Substitutions in a minibinder designed against VirK protein

The target is VirK protein from Legionellaceae, with the sequence: MYQPINKLFFYFLASISAPVFASEFAPIEINLDPNKPVILANTNKQIISMLCEVHAVSSAKNSISIQIVSGKGKFNGTTFKQGDYLVWTLTNMQQIPVVADPGTKAQVTDLGTHAVKALCY

The starting minibinder has the sequence: MRYQVELRVRNEADAAVLRRLVEEHVFEPELVDAVAPDLPGELQANVRASGLIMTAFALSREDAERAKRFVERRFLPHIPGLEIRVEPAPPQ

Predicted structure:
Amino acid sequence: MYQPINKLFFYFLASISAPVFASEFAPIEINLDPNKPVILANTNKQIISMLCEVHAVSSAKNSISIQIVSGKGKFNGTTFKQGDYLVWTLTNMQQIPVVADPGTKAQVTDLGTHAVKALCY
Amino acid sequence: MRYQVELRVRNEADAAVLRRLVEEHVFEPELVDAVAPDLPGELQANVRASGLIMTAFALSREDAERAKRFVERRFLPHIPGLEIRVEPAPPQ
């Protein structure tokens, strides 16, 4: 699948660019600390389609709330639109497909007592 | 067959209270065991709300009824007029 140009735009470092030309793409890292809302937005003009891998403490219950501020898309197969509210229970190493139309903005809150990280490709 | 617990509130202020109560109780054993099944491949939200309707999902009627009783005991006193209904969930 062709990835949006904005994902390639985050390539950076002063390194020689040959690996970048091989279309290697660094994952987007999303860090969620307990009870600290994070705003996630698709500011691009194209649909974002990613697969996010969850990294969480496997012996703990991990849930997030997602408040959709604007836009529309899909989170793990569930469609969402502006104004929707979702709660998801996450497991360590779970893979979650995410699709977000341009202009989509969501507030995501880690409801547990441990940090959750998502690596999205 | 999946089941759902449908929660209806009268206005946005009550919807906000309901969301807060859900987040404060998301890890309560009575609710977790009823509405947050962690089977490999689960593809739906534990809870979804749109407008004045919030829906929690369960894998069985028994689980949905347990969740309803929890909501009646713990949420209803804070939200007069909260309506709670258990029914089969529609297909995704």

All structures and binding outcomes here are computed predictions, not laboratory measurements.

The first mutant carries L43P in a binder loop, where Leu43 grazes target Asn76 and Trp88. It ranks higher than the starting design and becomes the running best. Pro43 keeps those light contacts and brushes target Thr78, while binder Ala45 now rests against target Leu86. Proline restricts the backbone, so it may hold the loop in a favorable shape.

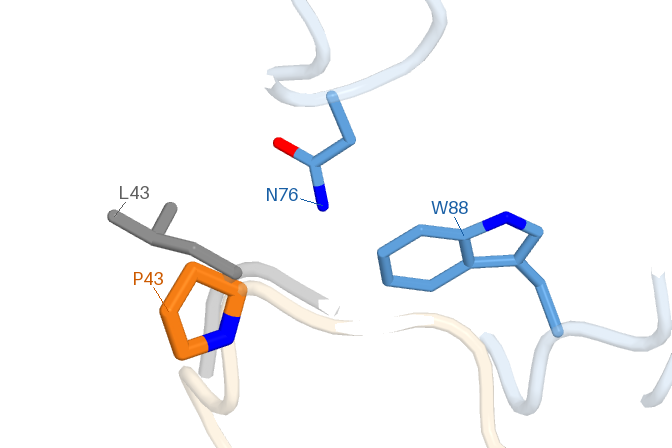
L43P beside target Asn76 and Trp88, with the old side chain gray, the new one orange and target residues blue. Dashes in these pictures mark polar contacts in a single prediction; only those that persist from model to model count as bonds in the text.

S50G alters the binder's second strand, where Ser50 hydrogen-bonds to target Lys81 and Asp84. This mutant ranks lower and is set aside. Gly50 only skims target Asp84, and binder Asp38 loses its salt bridge to target Lys61. The missing hydroxyl is the likeliest cause.

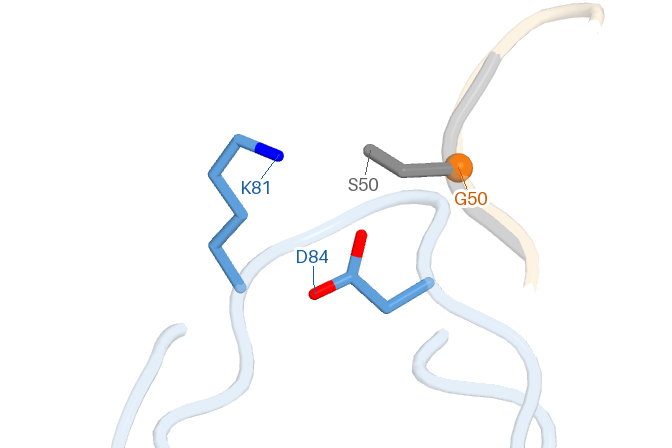
S50G with target Lys81 and Asp84.

E23D and P37E come together. Binder Glu23, in the first helix, hydrogen-bonds to target Ser65 and Tyr85 and lies against Tyr85 and Leu111, while binder loop residue Pro37 lightly touches target Thr89. By the model, the mutant is more likely to bind, and both substitutions are kept. Asp23 retains both hydrogen bonds, and Glu37 replaces binder Asp38 as the partner of target Lys61. Binder Arg19 gains contacts with target Gln67 and Tyr85, and binder Val22 also meets that tyrosine. The shorter aspartate may draw the helix closer, although this mutant cannot separate the two effects.

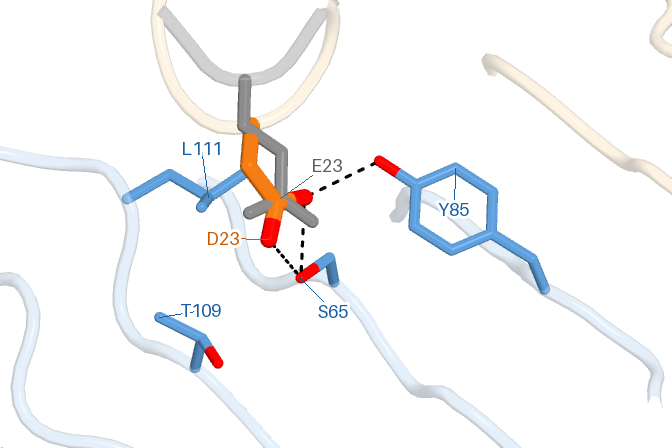
E23D with target Ser65, Tyr85, Thr109 and Leu111.

A49V changes a second-strand alanine that pairs with target Tyr85 through the backbone and packs against it. The mutant ranks far lower and is discarded. No reliable bound arrangement is predicted, so crowding of the paired strands by the branched valine is only a conjecture.

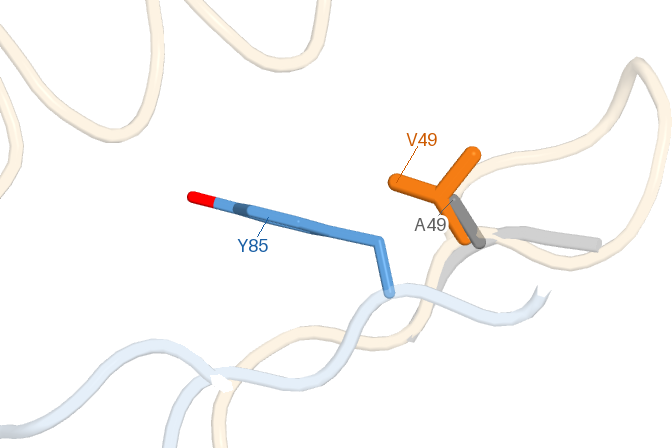
A49V with target Tyr85.

In the binder loop, A45K replaces an alanine resting on target Leu86 and Trp88. The model finds binding far less likely, and Ala45 stays. Lys45 makes only glancing contact with target Val87, Trp88 and Thr89, and binder Glu37 loses its salt bridge. A long, charged side chain probably cannot fit where the methyl group sits.

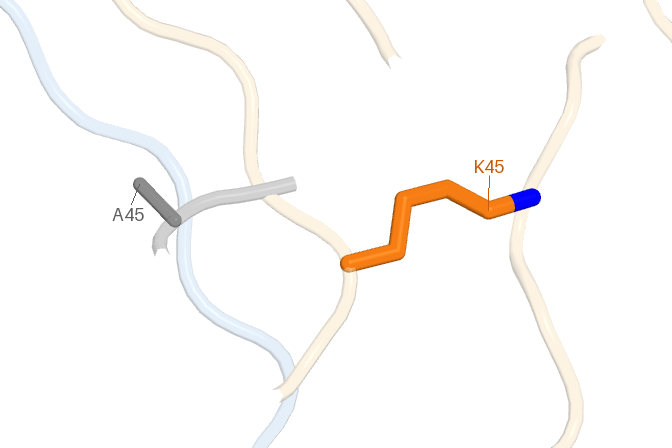
A45K, with the old binder laid onto the new pose and no target residue near enough to draw.

The next mutant combines D23I and A45M. Binder Asp23 hydrogen-bonds to target Ser65 and Tyr85, and binder Ala45 contacts target Leu86 and Trp88. The pair ranks far lower and is dropped. The binder shifts: Ile23 lies on target Tyr85 and Leu111 without hydrogen bonds, Met45 forms a backbone bond with target Thr89, and binder Arg19 loses its bonds to target Gln67 and Tyr85. New contacts, including one from binder Gln44 to target Gln94, apparently do not compensate. Lost polarity, added bulk or both could be responsible.

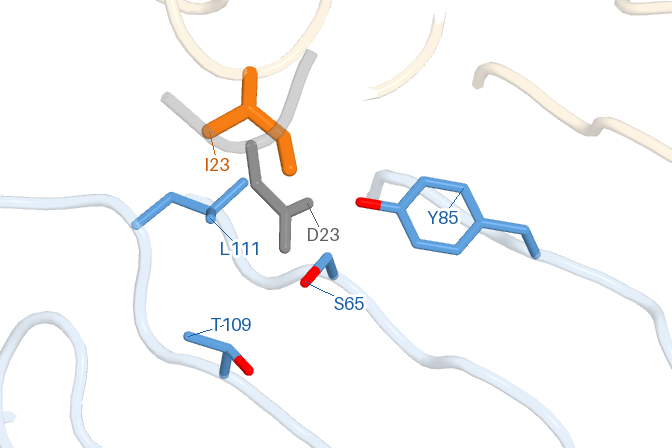
D23I with target Ser65, Tyr85, Thr109 and Leu111.

E37P restores the binder's original proline in place of the glutamate paired with target Lys61. The ranking is essentially unchanged, and the running best keeps Glu37. Pro37 hardly reaches the lysine, but binder Asp38 resumes the salt bridge and the backbone of binder Ala36 adds a hydrogen bond to it. Because this mutant retains Asp23, the earlier gain probably comes mainly from E23D.

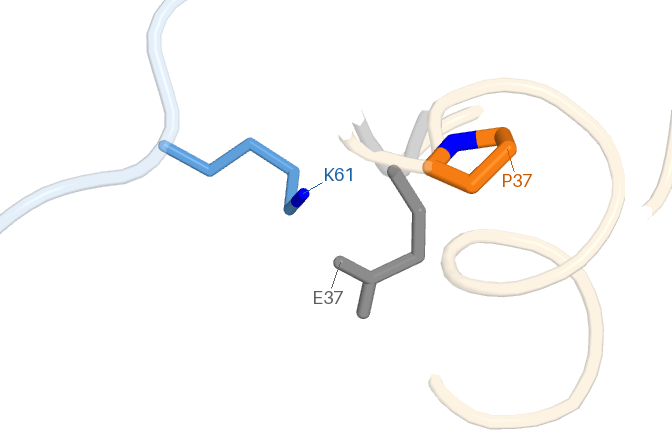
E37P with target Lys61.

A36G and Q44H both fall at binder loop positions. The Ala36 backbone hydrogen-bonds to target Thr89, and Gln44 brushes target Trp88. Together they rank lower, and neither is retained. Gly36 loses the bond, while His44 only grazes target Thr78 and Trp88. Glycine may loosen the loop, but the histidine could also contribute.

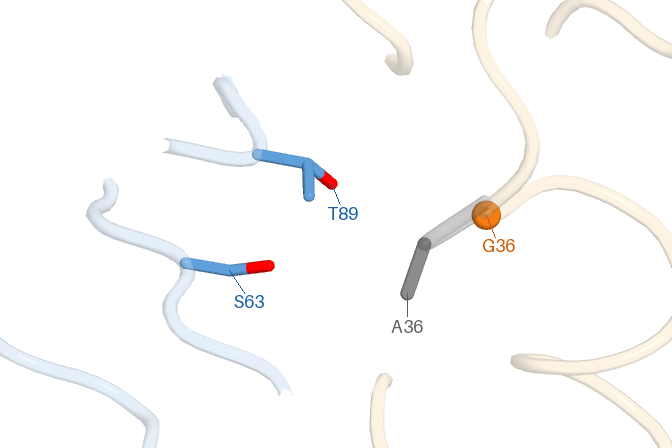
A36G with target Ser63 and Thr89.

R19Y is paired with F27N. In the binder's first helix, Arg19 hydrogen-bonds to and packs against target Gln67 and Tyr85; in the following loop, Phe27 covers target Lys61, Ser63, Leu111 and Gly112. The mutant ranks about level with the running best and is not adopted. Tyr19 keeps the contacts with target Tyr85 but not Gln67, and Asn27 hydrogen-bonds to target Ser63 and the Leu111 backbone. These bonds may offset lost packing, including that of binder Val26 and Ala49, though the separate effects are unknown.

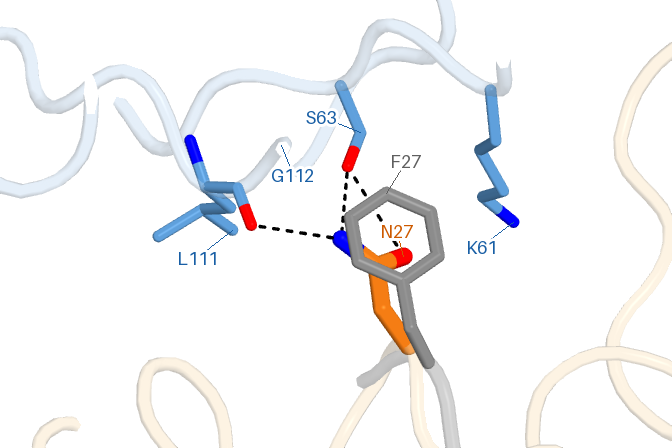
F27N with target Lys61, Ser63, Leu111 and Gly112.

A45V adds two methyl groups to the binder alanine that meets target Leu86 and Trp88. A far lower ranking follows, and the substitution is rejected. Val45 still touches the tryptophan but no longer the leucine, suggesting that there is little room even for a modest hydrophobic enlargement.

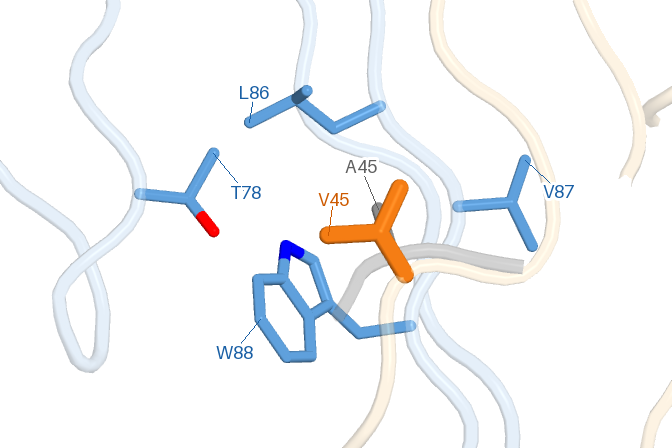
A45V with target Thr78, Leu86, Val87 and Trp88.

V47Y lies in the binder's second strand, where Val47 contacts target Tyr85 and Val87 and pairs with the backbone of the latter. The model rates this mutant more likely to bind, making it the running best. Tyr47 preserves the backbone pairing and packing with target Val87. Its ring may cover that surface better, but no new contact explains the gain.

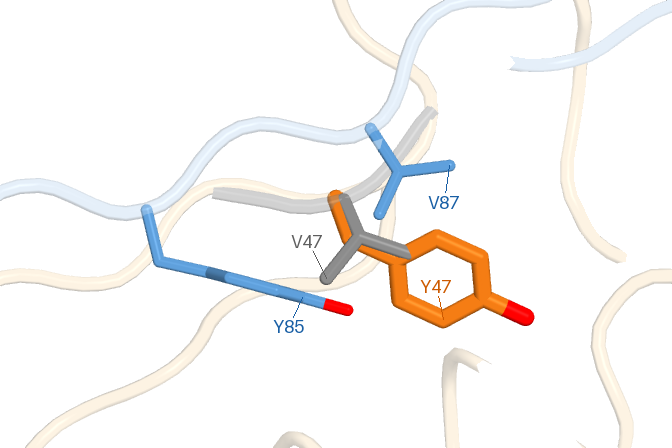
V47Y with target Tyr85 and Val87.

R19L and R48V replace two binder arginines. Arg19 hydrogen-bonds to target Gln67 and Tyr85, while second-strand Arg48 forms a salt bridge with target Asp84, bonds to the Thr79 backbone and lies along Leu86. This mutant ranks far lower, so both arginines remain. Leu19 still touches target Tyr85, and Val48 touches target Asp84 and Leu86, but the polar links vanish, as does the bond from binder Asp23 to target Ser65. Those losses probably explain the drop, which cannot be assigned to either substitution alone.

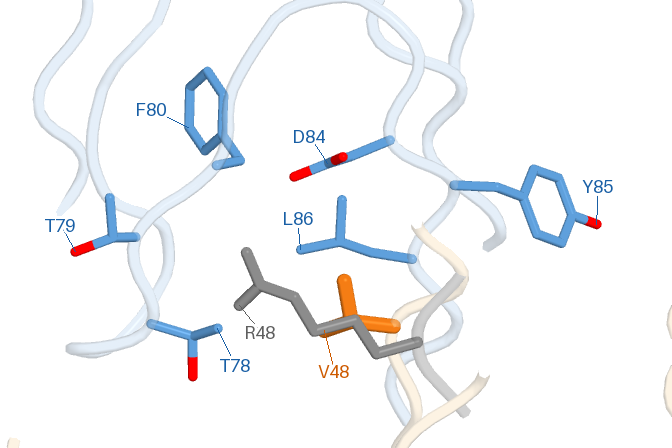
R48V with nearby target residues, including Thr79, Asp84 and Leu86.

In the binder's third strand, M54F replaces a methionine lying against target Tyr85. Predicted binding becomes less likely, and Met54 is kept. Phe54 meets the same tyrosine, so the contacts offer no explanation; a rigid ring may adapt less well than flexible methionine.

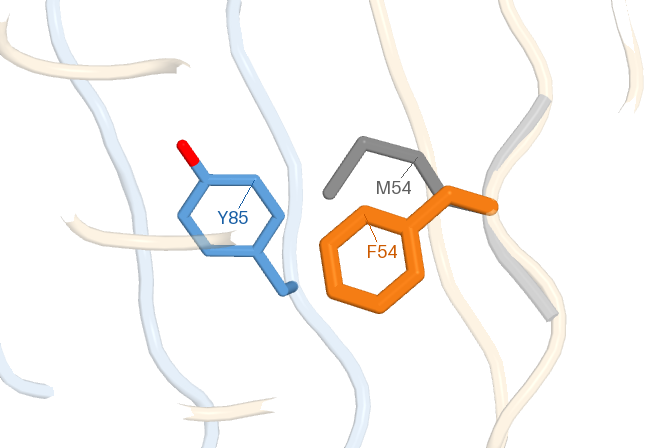
M54F with target Tyr85.

A45S adds a hydroxyl to binder Ala45, which in the running best sits against target Trp88. The mutant ranks far lower and is not carried forward. Ser45 keeps that contact, leaving the cause unclear. Taken with the other variants here, the result suggests a tight, nonpolar site suited to a methyl group.

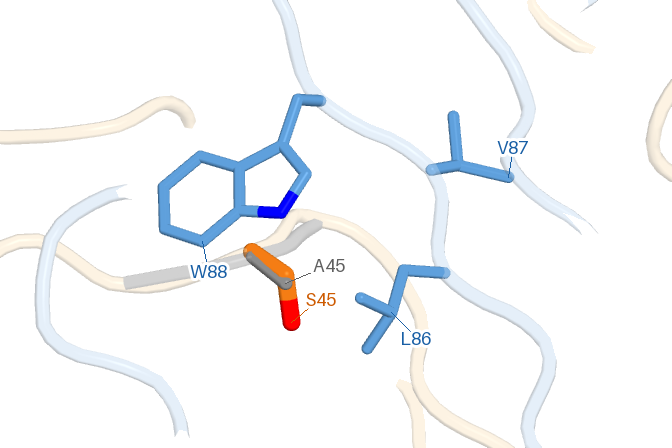
A45S with target Leu86, Val87 and Trp88.

S50Y puts an aromatic ring where binder Ser50 hydrogen-bonds to target Lys81 and Asp84. By the model, it is far less likely to bind, and serine stays. Tyr50 leans on target Lys81 and Gly83 without either bond, and binder Val22 loses contact with target Tyr85. As with glycine, the absence of a closely placed hydroxyl probably matters, and bulk may add to the cost.

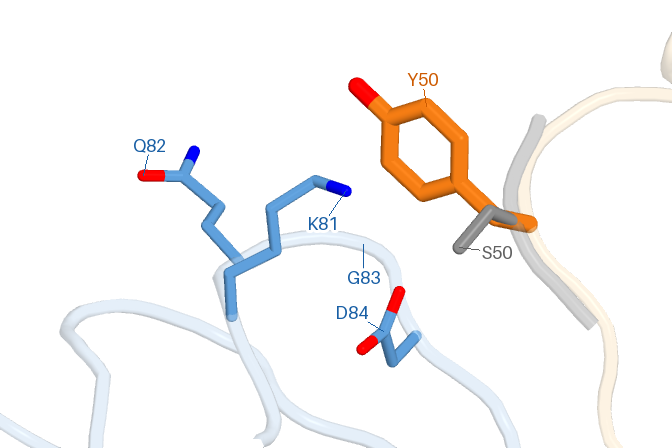
S50Y with target Lys81, Gln82, Gly83 and Asp84.

F27Y extends the binder ring that spans target Lys61, Asn62, Ser63, Leu111 and Gly112. The ranking hardly moves, and Phe27 remains. Tyr27 keeps most of the packing and hydrogen-bonds to the target backbone at Lys61, Ser63 and Gly112. These bonds may only repay the cost of removing water from the hydroxyl.

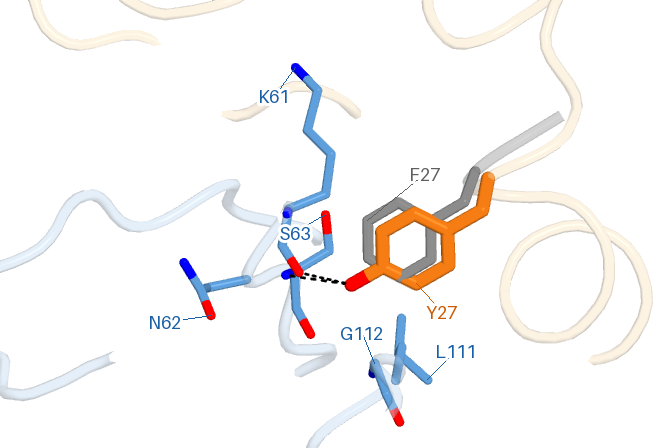
F27Y with target Lys61, Asn62, Ser63, Leu111 and Gly112.

A49I enlarges the binder strand alanine that pairs with and rests on target Tyr85. It ranks far below the running best and is discarded. Ile49 retains both interactions, but binder Met54 loses contact with that tyrosine, and binder Asp23 loses its bond to target Ser65. Like valine, isoleucine branches near the backbone and may disturb the close fit around the tyrosine.

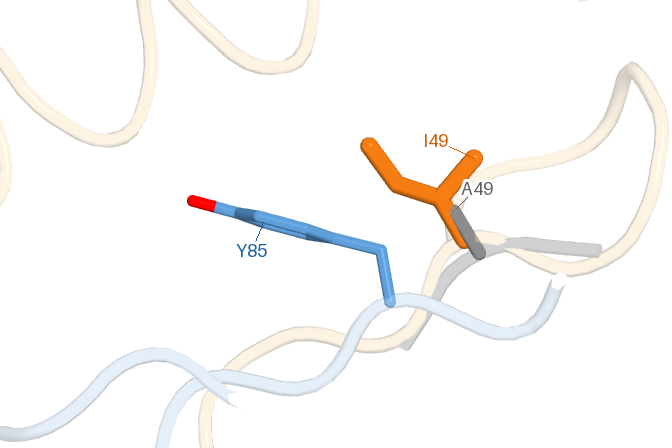
A49I with target Tyr85.

D23M and E37Q neutralize two binder acids: Asp23, bonded to target Ser65 and Tyr85, and Glu37, paired with target Lys61. The combination ranks lower and is set aside. Met23 keeps only the packing against target Leu111, Gln37 merely skims target Thr89, and binder Arg19 and Val22 also lose contacts. Since replacing Glu37 with proline has little effect, the loss of Asp23 is the likelier cause, although it is not isolated here.

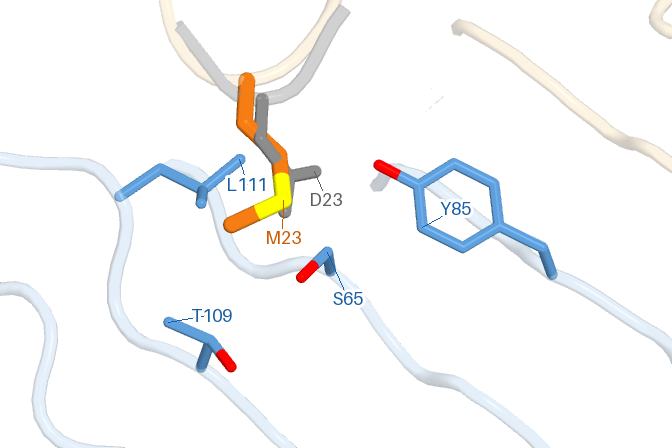
D23M with target Ser65, Tyr85, Thr109 and Leu111.

The best design overall carries E23D, P37E, L43P and V47Y. It ranks far higher than the starting design, and its interface is predicted with confidence. Its sequence is: MRYQVELRVRNEADAAVLRRLVDEHVFEPELVDAVAEDLPGEPQANYRASGLIMTAFALSREDAERAKRFVERRFLPHIPGLEIRVEPAPPQ

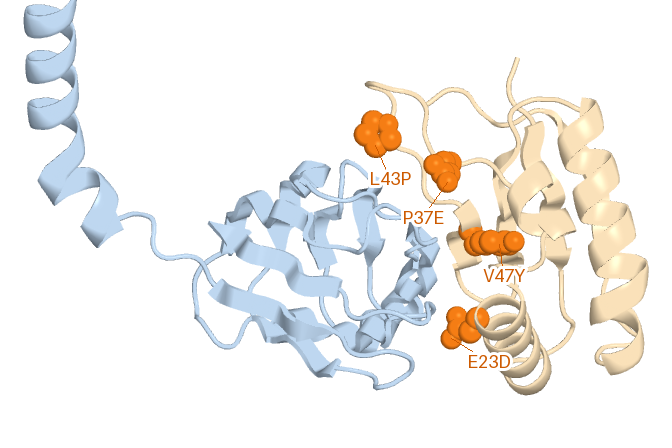
The final complex, with the target pale blue, the binder pale orange and side chains that differ from the start as orange spheres.

The predictions favor a binder whose second strand pairs, through the backbones of Asn46, Tyr47 and Ala49, with target Val87 and Tyr85. In and near this binder strand, they favor alanine at 45 and 49, serine at 50 to bond with target Lys81 and Asp84, tyrosine over valine at 47, and proline over leucine at 43. Around target Tyr85, they prefer a short acid at binder position 23 and methionine over phenylalanine at 54. Binder Arg19 and Arg48, which reach target Gln67 and Asp84 respectively, appear worth keeping, although the evidence comes from paired substitutions.

Binder position 27 is more permissive, accepting phenylalanine or tyrosine, and an acid at either 37 or 38 can serve target Lys61. The predictions argue against enlarging binder Ala45 or Ala49, replacing Ser50 with glycine or a bulky ring, and trading several polar links for hydrophobic contact alone.